# Side-chain replacements in a nanobody against a Bradyrhizobium protein

The target is the regulator of nucleoside diphosphate kinase from Bradyrhizobium.

Target sequence: MSNIGVDTTERLPSIVIPRRDHARLERLADDAVKERHPVGSFLMSEIRRAVVFETNQVPDGAVCLNEWVTYRVDGGRQSESKILVCPHDLRNGLVELSVLSPLGAALLGMSVGQRMKFFSIEGGLHSVIVESVLAPAGAPVLFPAKSCRSAGRASTSSPEPDDDGPQAA

Starting nanobody, numbered sequentially along the chain: QVQLVETGGGLVQPGGSLKLSCAASGSILRFYSVGWYRQAPGKQRELVATMSYSGSTNSEDSVKGRFTISRDNAKNTVYLQMNSLKPEDTAVYYCNANLGDVRYGQYWGQGTQVTVSS

All structures and binding effects here are computed rather than measured, and may be mistaken.

## Val31, Leu104 and Arg106

For binding to the target, valine in place of Phe31, leucine in place of Tyr104 and arginine in place of Gln106 are together predicted to be very harmful. No reliable pose emerges. In the starting design, which remains the incumbent, Phe31 of CDR1 rests against target Glu35 and His37, while Tyr104 of CDR3 packs against target Val73, Leu103, Phe118, Ser120 and His126. Smaller side chains may cover these surfaces poorly.

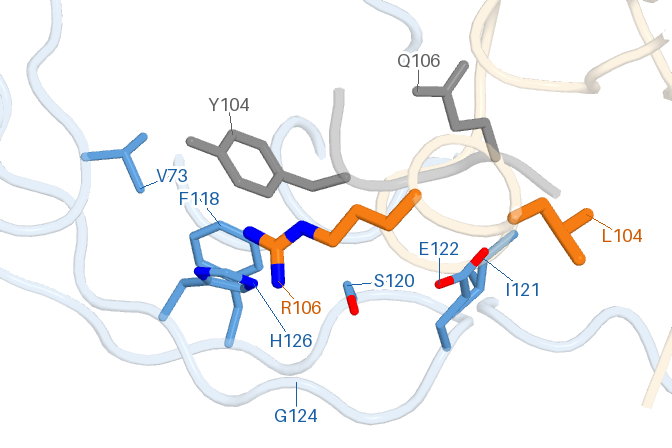
Leu104 and Arg106 are laid onto the earlier pose near target Phe118, Ile121 and His126, with old side chains gray, new ones orange and target residues blue. These views use one predicted model apiece and draw its polar contacts as dashes; some don't hold up in repeat predictions, and the text doesn't count them.

## Phe53, Phe54 and Asn106

The predicted effect of phenylalanine in place of both Tyr53 and Ser54, with asparagine in place of Gln106, is detrimental. In CDR2, Phe53 retains the contact with target Pro87, and Phe54 settles against target His88. Binder Leu99, however, loses target Ser101. The added aromatic contact apparently does not compensate, and the incumbent stands.

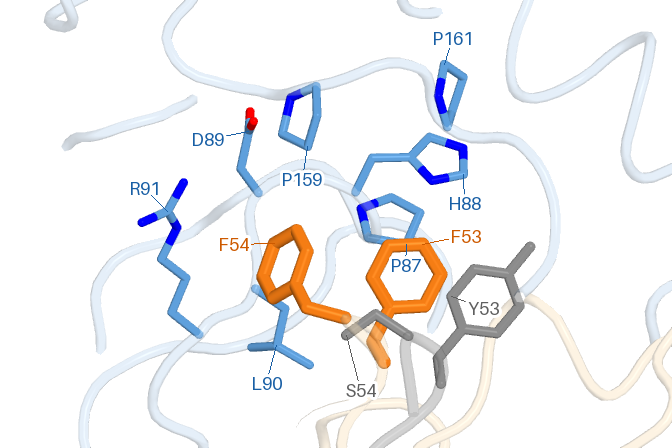
Phe53 and Phe54 are shown with target Pro87 and His88.

## Pro100 and His104

Swapping in proline for Gly100 and histidine for Tyr104 is expected to leave a much weaker binder, with no dependable pose. Both original CDR3 residues form backbone hydrogen bonds, Gly100 with target Ser98 and Tyr104 with target Ile121. Proline lacks an amide hydrogen and restricts the backbone, while histidine offers a smaller, more polar ring. Either could account for the loss.

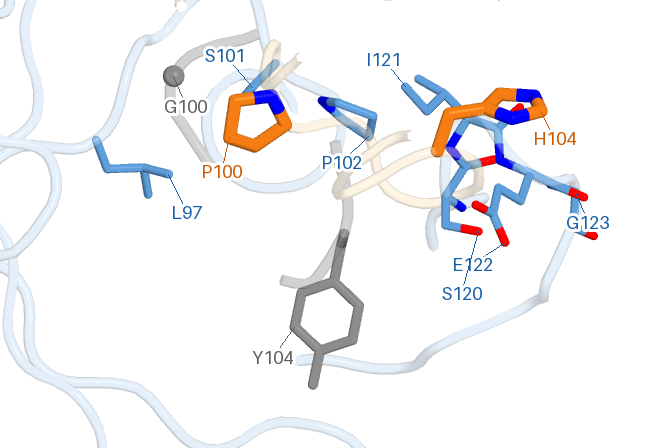
Pro100 and His104 are laid onto the earlier pose near target Leu97, Ser101 and Ile121.

## Ala52, Ile99 and Phe107

Modelling alanine in place of Ser52, isoleucine in place of Leu99 and phenylalanine in place of Tyr107 suggests far better binding. Ile99 keeps target His37 and Ile121 and exchanges Ser101 for Pro38. Phe107 packs against target Ile121 and Glu122 as tyrosine did, and Ala52 gives up a marginal contact with target Leu90. A better nonpolar fit is plausible, although no replacement is isolated. All three carry forward.

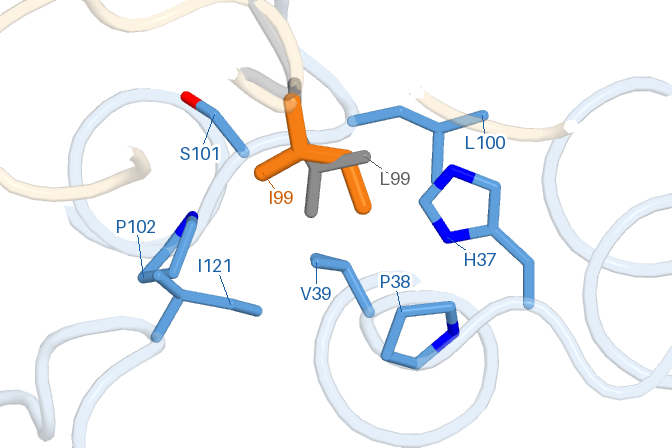
Isoleucine in place of Leu99 is shown with target His37, Pro38 and Ile121.

## Ile33 and Ser99

Isoleucine in place of Ser33, with serine in place of Ile99, is a predicted winner for binding and becomes the incumbent. Ile33 reaches target Leu90 and Asn92, where serine had no stable contact. Ser99 gives up isoleucine's packing and takes over from Gly100 the backbone hydrogen bond with target Ser98.

The pose shifts: binder Ile28 gains target Glu35 and His37, and Phe31 trades target Arg36 and Pro38 for Pro87. The benefit may come from this reseating as much as from either side chain.

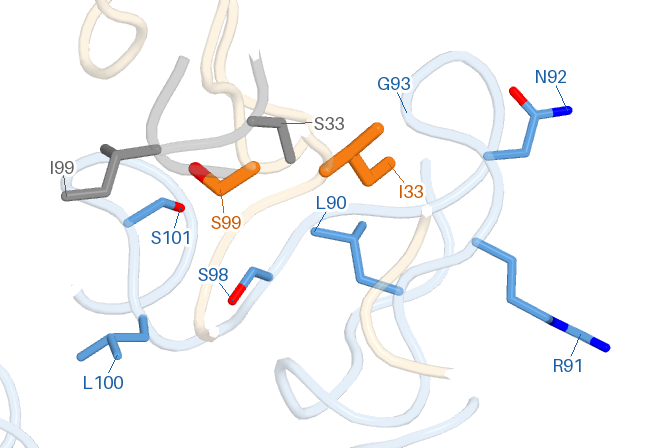
Ile33 and Ser99 are shown with target Leu90, Asn92 and Ser98.

## Val28, Tyr98, Thr100 and Ala107

For predicted binding, valine in place of Ile28, tyrosine in place of Asn98, threonine in place of Gly100 and alanine in place of Phe107 are very harmful. The variant has no credible pose. Gly100 had hydrogen-bonded through its backbone to target Lys82, and a branched residue may distort that stretch of CDR3. Val28 and Ala107 also offer less surface to target His37 and Ile121, respectively.

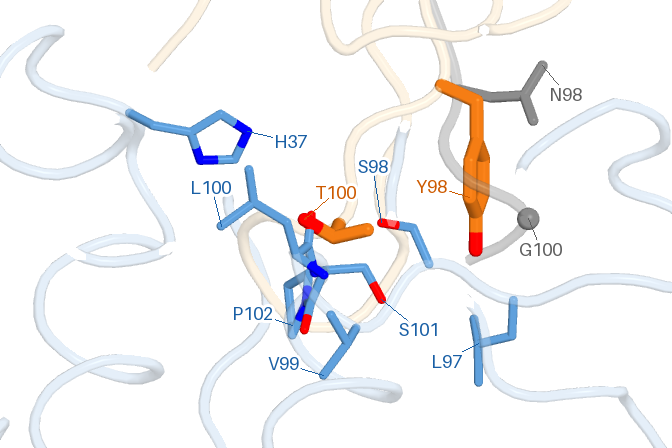
Tyr98 and Thr100 are laid onto the earlier pose near target Leu97, Ser98 and Ser101.

## Leu28, Tyr58, Asn106 and Tyr107

The computed effect of leucine in place of Ile28, tyrosine in place of both Asn58 and Phe107, and asparagine in place of Gln106 is strongly detrimental. The nanobody adopts a different pose. Leu28 leaves target Glu35 and His37 and only grazes Ile121, from which Tyr107 disengages. Tyr58 finds target Arg91, apparently a poor exchange. The contacts do not reveal which replacement causes the move.

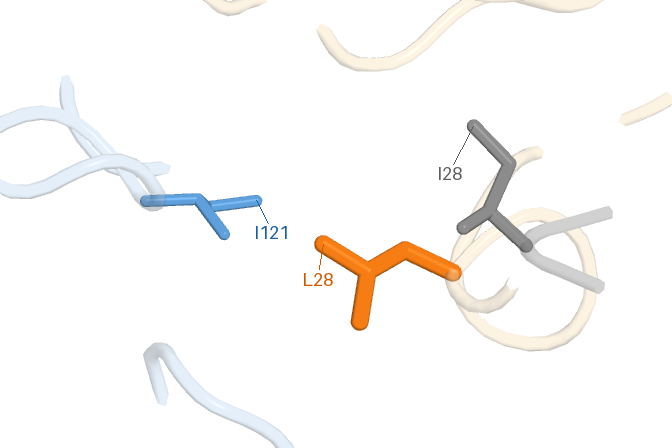
Leucine in place of Ile28 is shown near target Ile121, with the old binder laid onto the new pose.

## Thr28 and Gly99

Introducing threonine in place of Ile28 and glycine in place of Ser99 is predicted to leave a weaker binder. Thr28 hydrogen-bonds to target Glu35 but no longer packs against His37. Gly99 preserves the backbone bond with target Ser98, and binder Phe31 gains target Ala32. Lost nonpolar packing or a more flexible CDR3 may outweigh these additions, and the incumbent is retained.

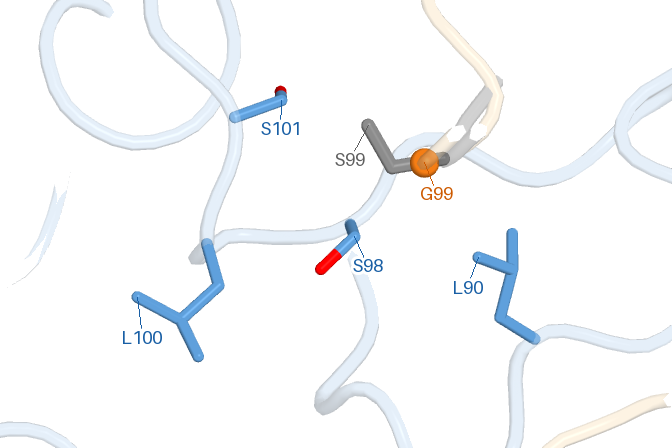
Glycine in place of Ser99 is shown with target Ser98, Leu100 and Ser101.

## Thr28, Ile31, Phe53 and Gln105

Modelling threonine in place of Ile28, isoleucine in place of Phe31, phenylalanine in place of Tyr53 and glutamine in place of Gly105 suggests far poorer binding. The pose cannot be assigned with confidence. In the incumbent, Phe31 spans target Leu28, Glu35, His37, Pro87 and Leu100. Isoleucine is hydrophobic but may lack the ring's reach, while glutamine adds bulk close to target Pro102 and Ile121.

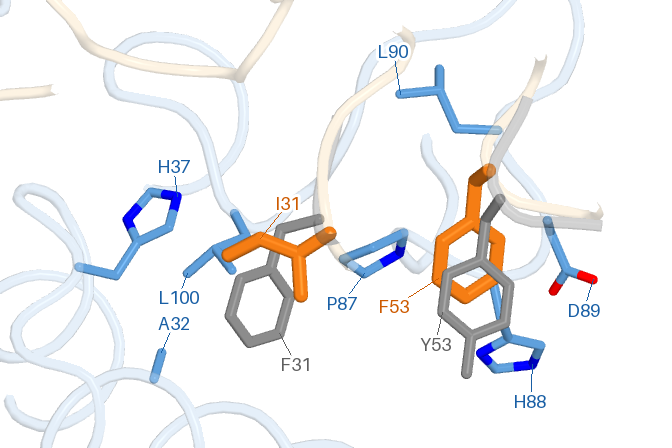
Ile31 and Phe53 are laid onto the earlier pose near target His37, Pro87 and His88.

## Lys31 and Ser98

Lysine in place of Phe31, with serine in place of Asn98, is a predicted loser for binding by a wide margin. The pose changes, and Lys31 makes no lasting contact despite the acidic target Glu35 beside the original site. Ser98, like asparagine, only brushes target Leu90 and Gly93. The likelier cause is the loss of a ring from a largely nonpolar pocket.

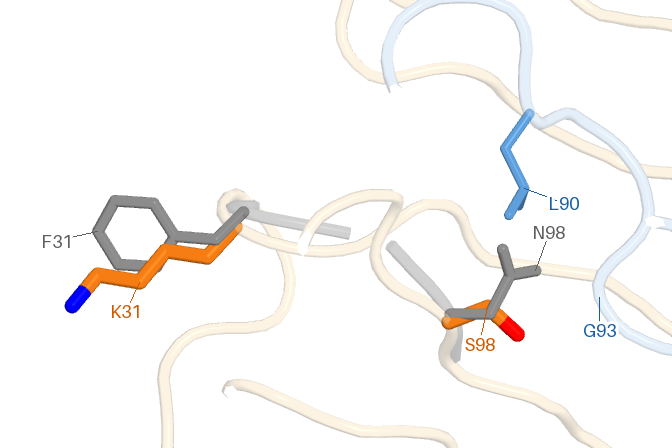
Lys31 and Ser98 are shown with target Leu90 and Gly93, with the old binder laid onto the new pose.

## Thr27, Asp33, Thr98 and Gly101

For binding, threonine in place of both Ser27 and Asn98, aspartate in place of Ile33 and glycine in place of Asp101 are predicted to be very harmful. No trustworthy pose results. Asp33 puts a charge where isoleucine lay against target Leu90. Gly101 removes a side chain that packed against target Leu97, Ser101 and Leu103 and hydrogen-bonded to the Leu103 backbone. Both changes are plausible causes.

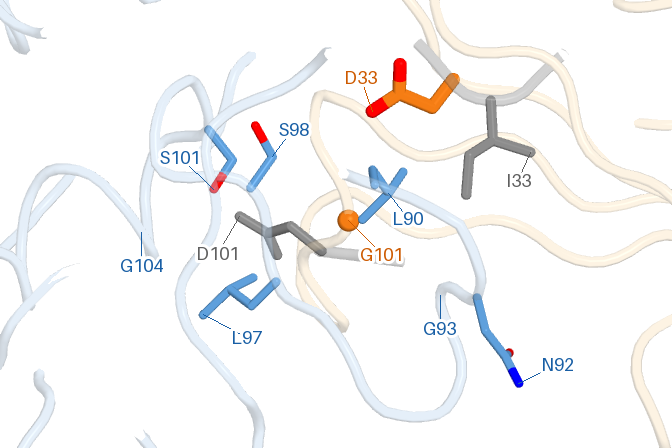
Asp33 and Gly101 are shown with target Leu90, Asn92, Leu97 and Ser101.

## Asp98 and Gly99

The expected effect of aspartate in place of Asn98 and glycine in place of Ser99 is strongly detrimental, and the pose is unresolved. Asn98 has only fleeting contact with target Leu90 and Gly93, so lost packing explains little. Every variant that replaces it fares much worse, though always alongside other changes. It may help shape the stretch of CDR3 that pairs with target Ser98.

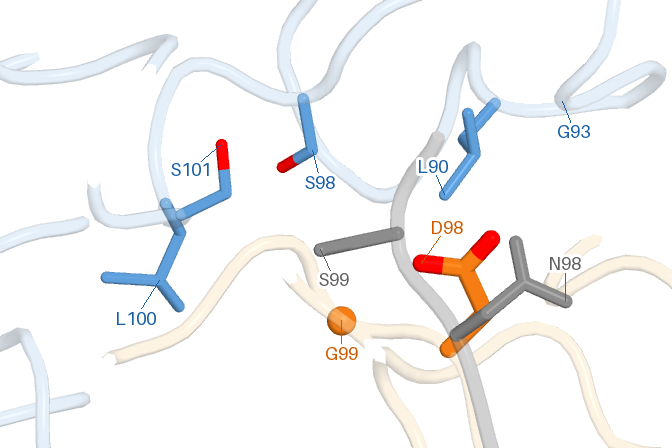
Asp98 and Gly99 are laid onto the earlier pose near target Leu90, Gly93 and Ser98.

## Asp50, Asp54, Tyr58 and Asn106

Swapping in aspartate for both Thr50 and Ser54, tyrosine for Asn58 and asparagine for Gln106 is predicted to leave a stronger binder, and all four carry forward. Asp54 grazes target Arg91 and Asn106 grazes target Ile121, while Asp50 and Tyr58 make no stable contact. Binder Ile28 loses target Glu35, and Tyr104 loses target Leu103. These contacts do not explain the gain, although a more acidic CDR2 may complement the target's arginine.

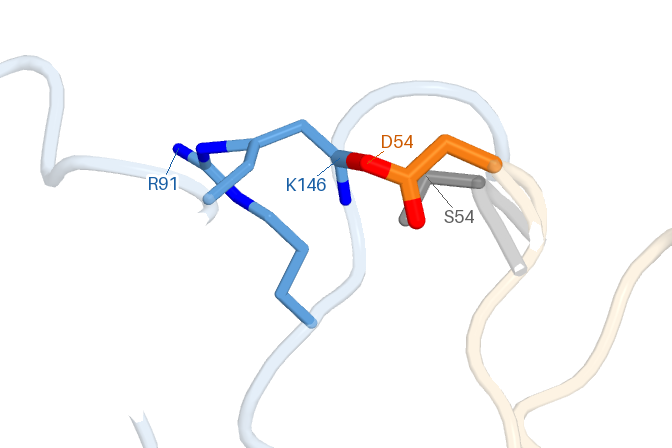
Aspartate in place of Ser54 is shown with target Arg91 and Lys146.

## Trp27, His31, Asn54 and Phe104

Modelling tryptophan in place of Ser27, histidine in place of Phe31, asparagine in place of Asp54 and phenylalanine in place of Tyr104 suggests far poorer binding. Trp27 gains target Pro38. His31 hydrogen-bonds to target Glu35 but loses Leu28 and His37, and the neutral Asn54 drifts from target Arg91 to His88. Phe104 keeps tyrosine's packing but lacks the backbone bond with target Ile121. The new contacts appear insufficient to offset these losses.

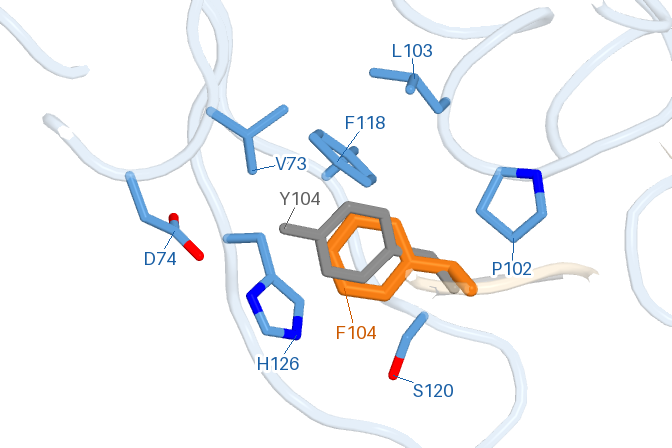
Phenylalanine in place of Tyr104 is shown with target Val73, Phe118, Ser120 and His126.

## Arg31, Ile56 and Gly103

Arginine in place of Phe31, isoleucine in place of Ser56 and glycine in place of Arg103 rank together as a heavy predicted loser for binding. No convincing pose is found. Arg31 brings charge to the site lined by target Leu28 and Leu100, and Gly103 removes the salt bridge with target Glu80. Ser56 had no stable contact, so the other two replacements are the likelier causes.

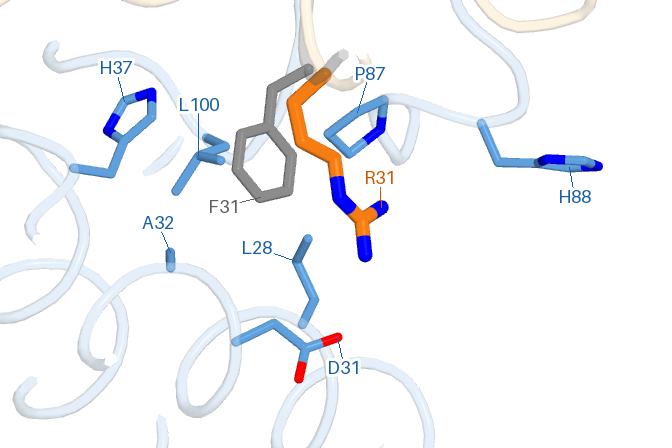
Arginine in place of Phe31 is laid onto the earlier pose near target Leu28, His37 and Leu100.

## The resulting design

The best design is the incumbent from the step introducing Asp50, Asp54, Tyr58 and Asn106. It also carries Ile33, Ala52, Ser99 and Phe107. Its modelled interface is confident, and its predicted binding is far better than that of the starting nanobody.

Final sequence: QVQLVETGGGLVQPGGSLKLSCAASGSILRFYIVGWYRQAPGKQRELVADMAYDGSTYSEDSVKGRFTISRDNAKNTVYLQMNSLKPEDTAVYYCNANSGDVRYGNFWGQGTQVTVSS

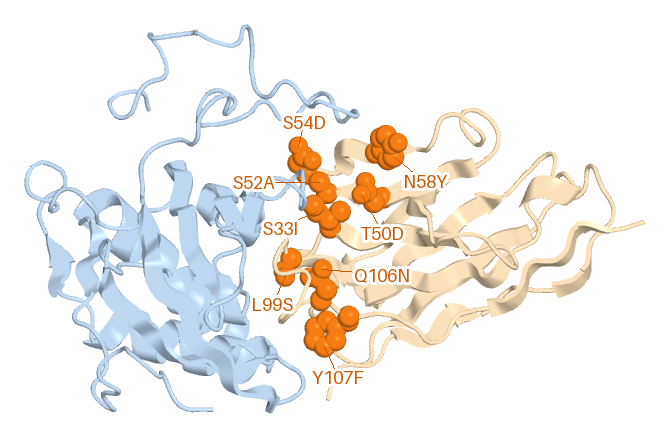
The final complex is shown with the target pale blue, the binder pale orange and side chains that differ from the start as orange spheres.

## What the target wants from a binder

In CDR1, the predictions favor nonpolar packing: phenylalanine at 31 among target Leu28, His37, Pro87 and Leu100, isoleucine at 28 against target His37, and isoleucine at 33 against target Leu90, Arg91 and Asn92. Binder Arg30 adds a salt bridge with target Glu35, and Tyr32 a hydrogen bond to target His37. In CDR2, the favored design places Tyr53 against target Pro87 and His88, and a small Ala52 against target Arg91, with acidic residues nearby.

In CDR3, they favor backbone hydrogen bonds from small residues, Ser99 to target Ser98 and Gly100 to target Lys82. Binder Asp101 hydrogen-bonds to target Ser101 and the Leu103 backbone, and Arg103 pairs with target Glu80. Tyr104 supplies a ring against target Val73, Phe118 and His126 and a backbone bond with target Ile121, against which Phe107 also packs.

The predictions disfavor aliphatic, polar or charged replacements for Phe31, larger residues at 100, glycine at 99, 101 or 103, and changes to Ile28, Asn98 or Tyr104. Because every step combines replacements, these preferences are inferences, best supported at positions such as 31, 98 and 104, where several different side chains all accompany large predicted losses.